# Substitutions in an antibody Fv against an ACB domain-containing protein

Target, an ACB domain-containing protein: MTEAQFNKAVWLIRNGPAVGDSSNETKLSFYKYYKQATVGDNNESQPWAVQLEASAKWKAWNSVRGMSKEDAMKAYVDLLAKDDPNWEQHPALKDYKA

Starting Fv, each chain numbered sequentially: VH: QVQLQESGPGLVKPSETLSLTCTVSGFSFGFPQDHWVRQAPGKGLEWLGVIYDGGNTKYNTPFTSRLTISVDTSKNQFSLKLSSVTAADTAVYYCARREGRSPPHWGQGTLVTVSS VL: EIVLTQSPDFQSVTPKEKVTITCRASQSVSNYLHWYQQKPDQSPKLLIKHASTLISGIPSRFSGSGSGTDFTLTINSLEAEDAATYYCQQAYSWPLTFGQGTKLEIK

Backbone model:
């Protein structure tokens, strides 16, 4: 259930035509939940502060340590649904193969 | 932040293949979708196609037989080939990249003239 | 393919006045309709997503409304810098399509 919705949401974000929120905070939130859902807790060394993008990604992923993979999958789906409540009805999903 | 730059010949002869490359610099947080859009002089925007996850493509209907979009991830580049061009293909060509659901980042555009 | 028809094609307007541009889709696109602004020799710039959601950094004088097949872009107190061509664009289905454009000029 949760994993099936998560896989569909990831596919739609990668392959669908719709536009969502452009903020870096939103992009990093999708990133952190994706990493927590697919990898689990961040066990990587913190990048040097001057590496701005890598540091931002590391910090975002680190902020969700301890969240279960299932909870991260739900958070990812909920983030998409907040921006696009009708996302599961998007016609691009006709091309999605579970 | 992501920056895009189109490159390629500004002049192409009729019946030949128009070939453009978009070079992407900067880092981003999402999965890329790479688009090509064109605009004939004094005319509106025309979406040509996209390449996305796994090398899958979608092409606008008039271009399905003539258009190829490809990606070279090692160089952070994607390309357009449009075969059998005519004067009607004269346009400014824009590359654009979406990452996740973000609005696209656009290149500055490059004029390609099809003339004998 | 979903055809988007804008109205008007061209409008000459006085600063501070309200401008309304319409976009009609050949079939429903739900709320997956976006508005772009393009100034001469520039790339298109996204103003509004999902018919009515203003993009961060875009002045609040811009607003959008509509759903299904009929959509409107409104500029509530036109500024000189708003002289541009405006395009609607649907993101409901592939292929993506744009309206033919509406050029605004300042009197």
């Amino acid at each position: 259930m949760t994993e099936a919705q998560f896989n569909k949401a990831v596919w739609l974000i990668r392959n669908g035509p719709a536009v969502g929120d452009s903020s870096n905070e939103t992009k990093l939130s999708f990133y952190k939940y994706y990493k927590q859902a697919t990898v689990g807790d961040n066990n990587e060394s913190q990048p040097w502060a001057v590496q701005l993008e890598a540091s931002a990604k590391w910090k975002a992923w680190n902020s969700v340590r301890g969240m279960s993979k299932e909870d991260a999958m739900k958070a990812y789906v909920d983030l998409l649904a907040k921006d696009d409540p009708n996302w599961e009805q998007h016609p691009a999903l006709k091309d999605y193969k579970a | 932040q992501v920056q895009l730059q189109e490159s390629g010949p500004g002049l192409v002869k009729p019946s030949e293949t128009l070939s453009l490359t978009c070079t992407v610099s900067g880092f981003s947080f999402g999965f890329p979708q790479d688009h090509w859009v064109r605009q004939a002089p004094g005319k509106g925007l025309e979406w040509l196609g996209v390449i996305y996850d796994g090398g899958n493509t979608k092409y606008n209907t008039p271009f399905t037989s003539r258009l190829t979009i490809s990606v070279d991830t090692s160089k952070n580049q994607f390309s357009l080939k449009l075969s059998s061009v005519t004067a009607a293909d004269t346009a400014v060509y824009y590359c654009a990249r979406r990452e996740g659901r973000s609005p696209p980042h656009w290149g500055q555009g490059t004029l390609v003239t099809v003339s004998s | 393919e979903i055809v988007l028809t804008q109205s008007p094609d061209f409008q000459s307007v006085t600063p501070k006045e309200k401008v309304t541009i319409t976009c009609r889709a050949s079939q429903s696109v739900s709320n997956y309709l976006h508005w772009y602004q393009q100034k001469p020799d520039q790339s298109p710039k996204l103003l509004i997503k999902h018919a009515s959601t203003l993009i961060s950094g875009i002045p609040s004088r811009f607003s959008g409304s509509g759903s299904g097949t009929d959509f409107t872009l409104t500029i509530n107190s036109l500024e000189a810098e708003d002289a541009a061509t405006y395009y609607c664009q649907q993101a409901y289905s592939w292929p993506l399509t744009f309206g033919q454009g509406t050029k605004l000029e300042i009197k």

All structures and binding effects were predicted computationally, and none was measured.

## Heavy-chain loops and neighboring light-chain positions

Design 1 introduced H:R101G/L:Y32N (H: and L: mark the binder's heavy and light chains; target residues are unprefixed). H:Arg101 had packed against Ile13, Ala18, Val19 and Leu80 and formed salt bridges with Asp83 and Asp84; L:Tyr32 had contacted Ala18, Asp84 and His90. Predicted affinity fell, so the starting Fv remained the parent, the best design so far. Neither new residue could be placed reliably, leaving the cause uncertain.

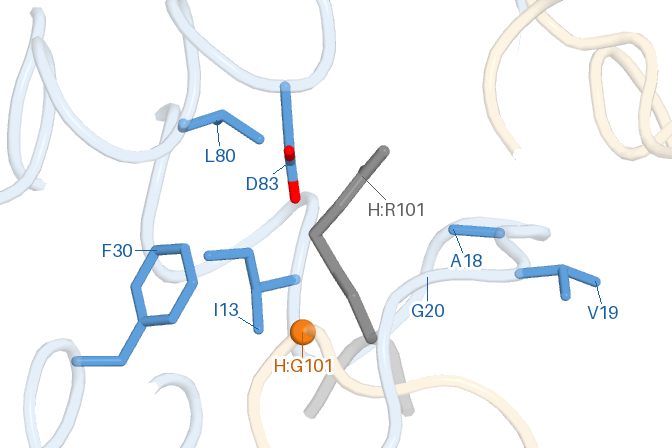
H:R101G near Ile13, Leu80 and Asp83, with the old side chain gray, the new one orange and target residues blue. Only one of the repeated predictions is pictured each time, with dashes for its possible hydrogen bonds; the discussion ignores those that don't recur across predictions.

Design 2, H:F29W, enlarged a ring lying against Asn24, Lys27, Leu28, Glu53 and Lys57. Applied to the parent, it was predicted to be binding-neutral and was not kept. Tryptophan contacted only Asn24, Lys27 and Leu28, suggesting that extra bulk added nothing.

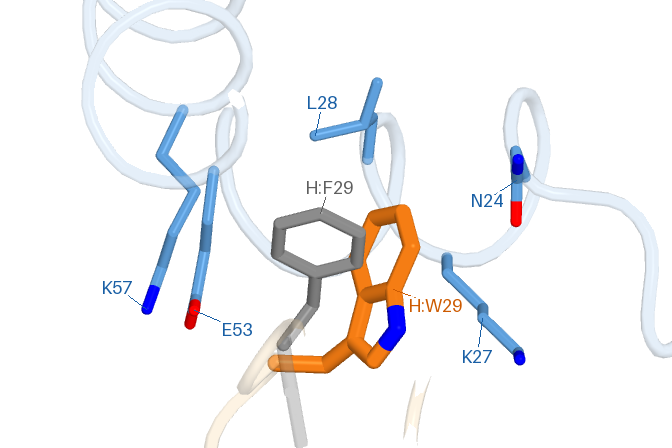
H:F29W with Asn24, Lys27 and Leu28.

Design 3, H:Y52I, replaced a tyrosine resting on Asn15. The modelled binder appeared to bind more tightly and became the parent. Isoleucine reached Arg14 as well as Asn15, and H:Phe31 gained Val10, so a smaller residue may fit better here.

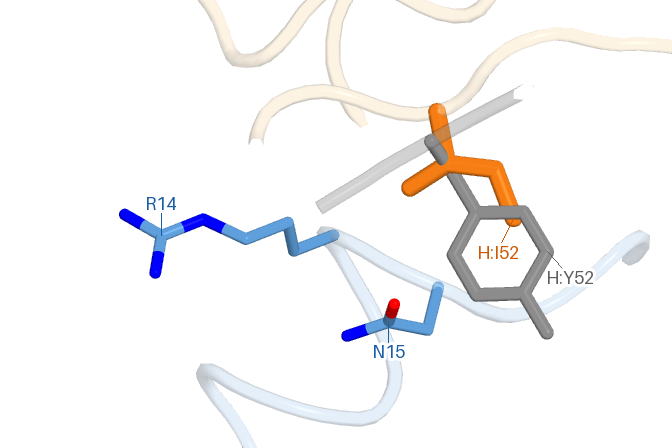
H:Y52I with Arg14 and Asn15.

Design 4, H:D53W/H:S102E, replaced an aspartate paired with Arg14 and a serine grazing Val19, Asp21, Ser22 and Lys27. Predicted affinity stayed where it was, and the parent stood. H:Trp53 found no stable contact, while H:Glu102 formed a salt bridge with Lys27, perhaps offsetting the lost pairing.

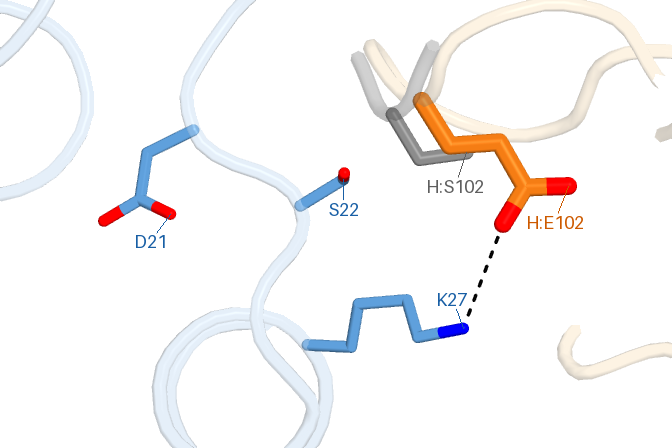
H:S102E with Asp21, Ser22 and Lys27.

Design 5 introduced H:R98Y/L:K49R. H:Arg98 had hydrogen-bonded to the Gly16–Ala18 backbone, and L:Lys49 had contacted Val19 and Gly20. The pair was predicted to disfavor binding and was dropped. H:Tyr98 only packed against Val19, and the lost hydrogen bonds may have outweighed L:Arg49's salt bridge with Asp83.

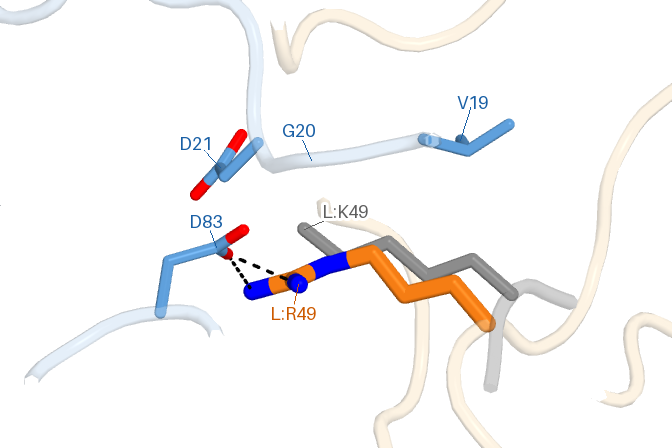
L:K49R with Val19, Gly20 and Asp83.

Design 6, H:R101V/L:Y92V, replaced the arginine spanning Ile13, Ala18–Gly20, Leu80, Asp83 and Asp84, and a tyrosine on Pro91. The modelled binder appeared to bind about as tightly and was not kept. H:Val101 packed against Ile13, Phe30 and Asp83 and made backbone hydrogen bonds with Gly20 and Asp21, while L:Val92 retained Pro91. Nonpolar packing may have compensated for the missing salt bridges.

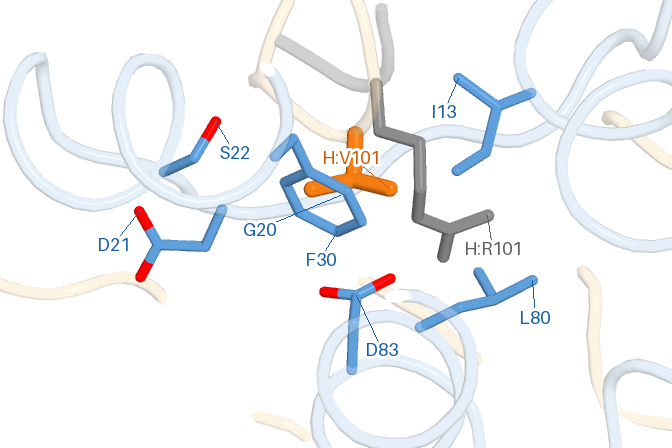
H:R101V with Ile13, Phe30 and Asp83.

## The interface margin and the Ser22 loop

Design 7, H:D34E/L:A51V, altered residues with no persistent target contact. Predicted affinity rose, and both substitutions were carried forward. Neither new residue engaged the target steadily, although H:Phe29 regained Glu53 and H:Phe31 reached Ile13. The effect was presumably indirect and could not be assigned to either substitution.

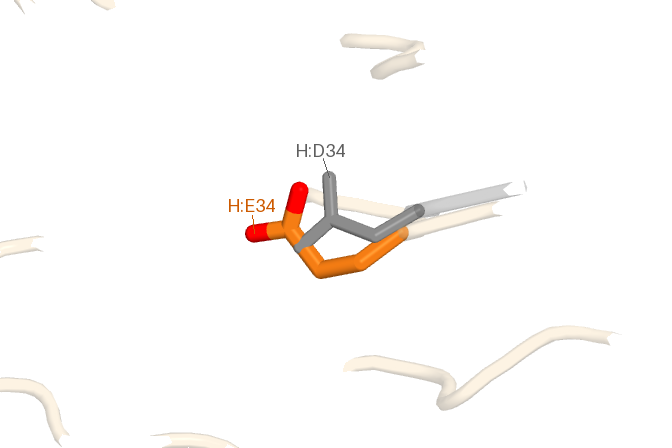
H:D34E, with no target residue near enough to show.

Design 8, H:I52P/H:P103H, replaced an isoleucine against Arg14 and Asn15 and a proline against Val19 and Ser22. Applied to the parent, the pair was predicted to favor binding and was adopted. H:Pro52 only grazed its neighbors, H:His103 made a backbone hydrogen bond to Ser22, and H:Glu99 packed against Lys27. Adding and removing proline may have reseated the loops, but the contributions were not separated.

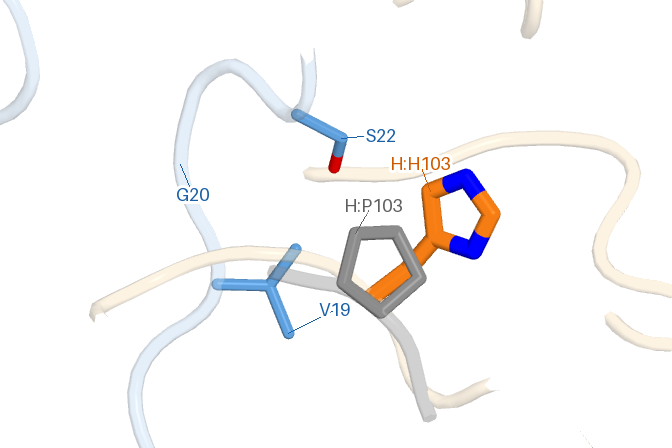
H:P103H with Val19, Gly20 and Ser22.

## CDR1 and CDR3 contacts of both chains

Design 9 introduced H:S28N/L:Y32R. H:Ser28 had bonded to Lys57 through its backbone, and L:Tyr32 had contacted Ala18, Asp84 and His90. The modelled binder appeared to bind less tightly and was discarded. H:Asn28 added a backbone bond to Glu53; L:Arg32 paired with Asp84 but lost Ala18, suggesting that charge did not replace aromatic packing.

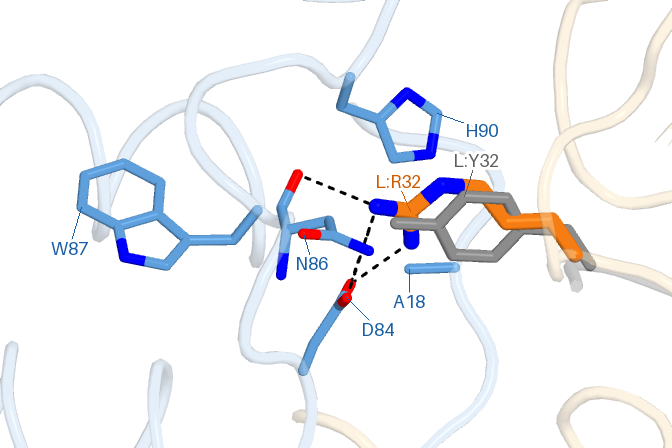
L:Y32R with Ala18, Asp84 and His90.

Design 10, H:F27R/H:S102H, replaced a phenylalanine against Leu52 and Glu53 and a serine against Ser22. Predicted affinity fell, and the parent stood. H:His102 kept Ser22, but H:Arg27 lost Leu52, and H:Phe29 lost Asn24 and Ala56. Poorer nonpolar packing by CDR-H1 was a plausible cause.

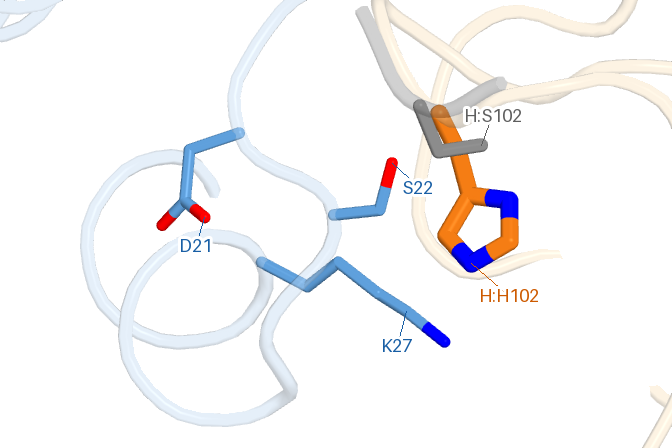
H:S102H with Asp21, Ser22 and Lys27.

Design 11, H:R101P, removed the arginine contacting Ile13, Val19, Gly20, Leu80, Asp83 and Asp84. It was predicted to disfavor binding strongly and was dropped. Proline touched Phe30 and made backbone bonds with Gly20 and Asp21. Because valine had been tolerated without salt bridges, lost Ile13 packing or a constrained backbone seemed likelier causes than charge alone.

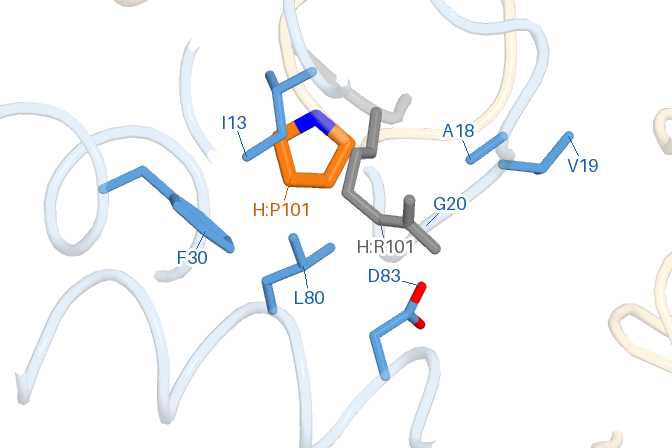
H:R101P with Ile13, Gly20 and Phe30.

Design 12, H:Q33Y, replaced a glutamine hydrogen-bonded to the backbone of Arg14 and Gly16. The modelled binder appeared to bind far less tightly and was discarded. Tyrosine packed and hydrogen-bonded along Ile13–Gly16, so its own contacts did not explain the result. Its bulk may have disturbed other residues, since H:Phe31 lost Val10 and H:Arg101 lost packing against Gly20.

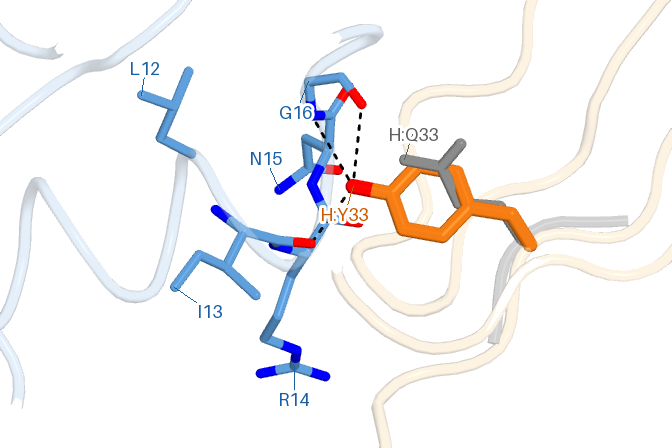
H:Q33Y with Ile13, Arg14, Asn15 and Gly16.

Design 13, H:D53Q/L:Y32F, removed the charge paired with Arg14 and the hydroxyl bonded to Asp84. Predicted affinity was essentially unchanged, and the parent stood. H:Gln53 only brushed Arg14, while L:Phe32 retained Ala18 and His90, suggesting that both polar interactions were dispensable.

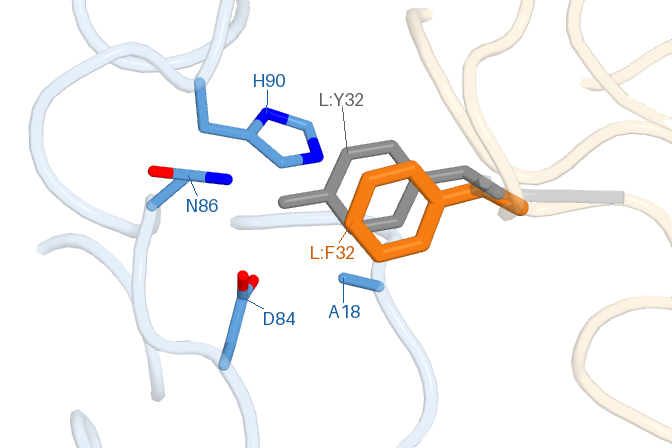
L:Y32F with Ala18, Asp84 and His90.

Design 14, L:Y32P/L:A91V, replaced the tyrosine against Ala18, Asp84 and His90 and an alanine on Pro17. The pair was predicted to disfavor binding strongly and was dropped. Both new residues contacted only Ala18. Loss of the aromatic ring probably contributed, although crowding by valine could not be excluded.

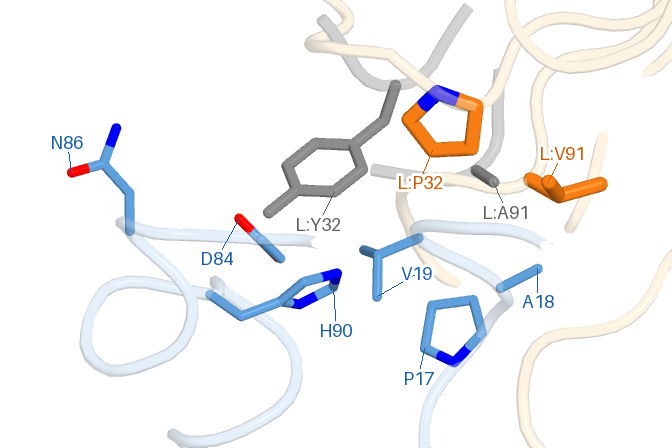
L:Y32P/L:A91V with Pro17, Ala18, Asp84 and His90.

Design 15, H:F31D/L:A91T, replaced a phenylalanine against Val10, Arg14 and Tyr34, and the alanine on Pro17. The modelled binder appeared to bind less tightly and was not kept. L:Thr91 retained Pro17, whereas H:Asp31 formed a salt bridge with Arg14 but lost Val10 and Tyr34, probably a poor exchange on a partly nonpolar surface.

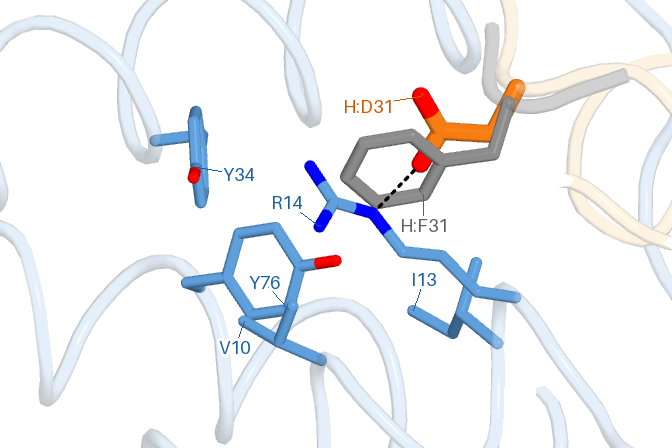
H:F31D with Val10, Arg14 and Tyr34.

Design 16, H:S28P/H:F31D, replaced the serine bonded to Lys57 and the same phenylalanine. Predicted affinity fell, and the parent stood. H:Pro28 only grazed Glu53 and Lys57, and H:Asp31 paired with Arg14 while H:Asp53 lost that pairing. The decline shared with design 15 implicated H:F31D, although it was never tested alone.

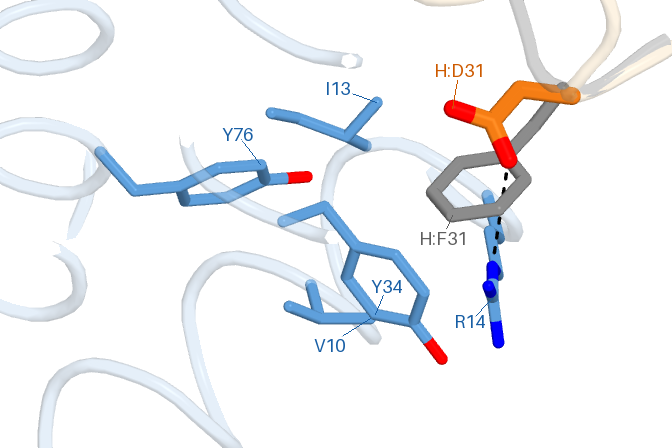
H:F31D with Val10, Ile13, Arg14 and Tyr34.

## The whole interface

Design 8 was best overall, carrying H:D34E/H:Y52P/H:P103H/L:A51V relative to the start. It was predicted to bind far better than the starting Fv, through a confidently modelled interface.

Final sequence: VH: QVQLQESGPGLVKPSETLSLTCTVSGFSFGFPQEHWVRQAPGKGLEWLGVIPDGGNTKYNTPFTSRLTISVDTSKNQFSLKLSSVTAADTAVYYCARREGRSHPHWGQGTLVTVSS VL: EIVLTQSPDFQSVTPKEKVTITCRASQSVSNYLHWYQQKPDQSPKLLIKHVSTLISGIPSRFSGSGSGTDFTLTINSLEAEDAATYYCQQAYSWPLTFGQGTKLEIK

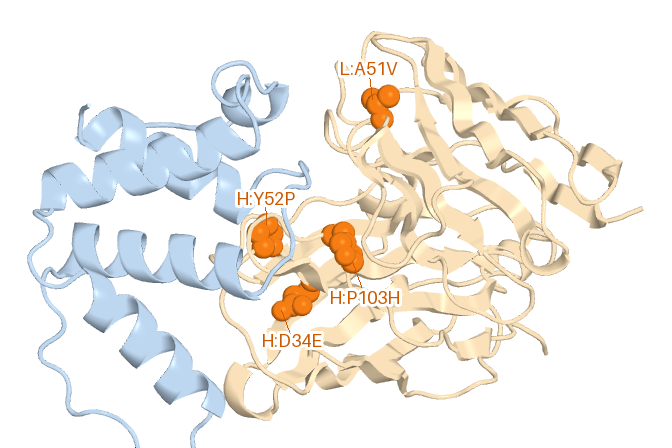
The final complex, with the target pale blue, the binder pale orange and substituted side chains as orange spheres.

The predictions favored aromatic residues at H:27 against Leu52, H:29 against Leu28, H:31 against Val10 and Tyr34, and L:32 against Ala18 and His90, although most of this evidence came from paired substitutions. Along the Arg14–Ala18 backbone, they favored the hydrogen-bonding side chains of H:Gln33 and H:Arg98. H:101 accepted arginine or valine, both of which reached Ile13. H:52 did better with less bulk than tyrosine, and best as proline alongside H:His103, with H:Glu34 and L:Val51 in place.

The predictions argued against proline at H:101, tyrosine at H:33, and charged or small replacements for the aromatic contacts. New salt bridges did not by themselves signal tighter predicted binding, particularly when gained at the expense of packing.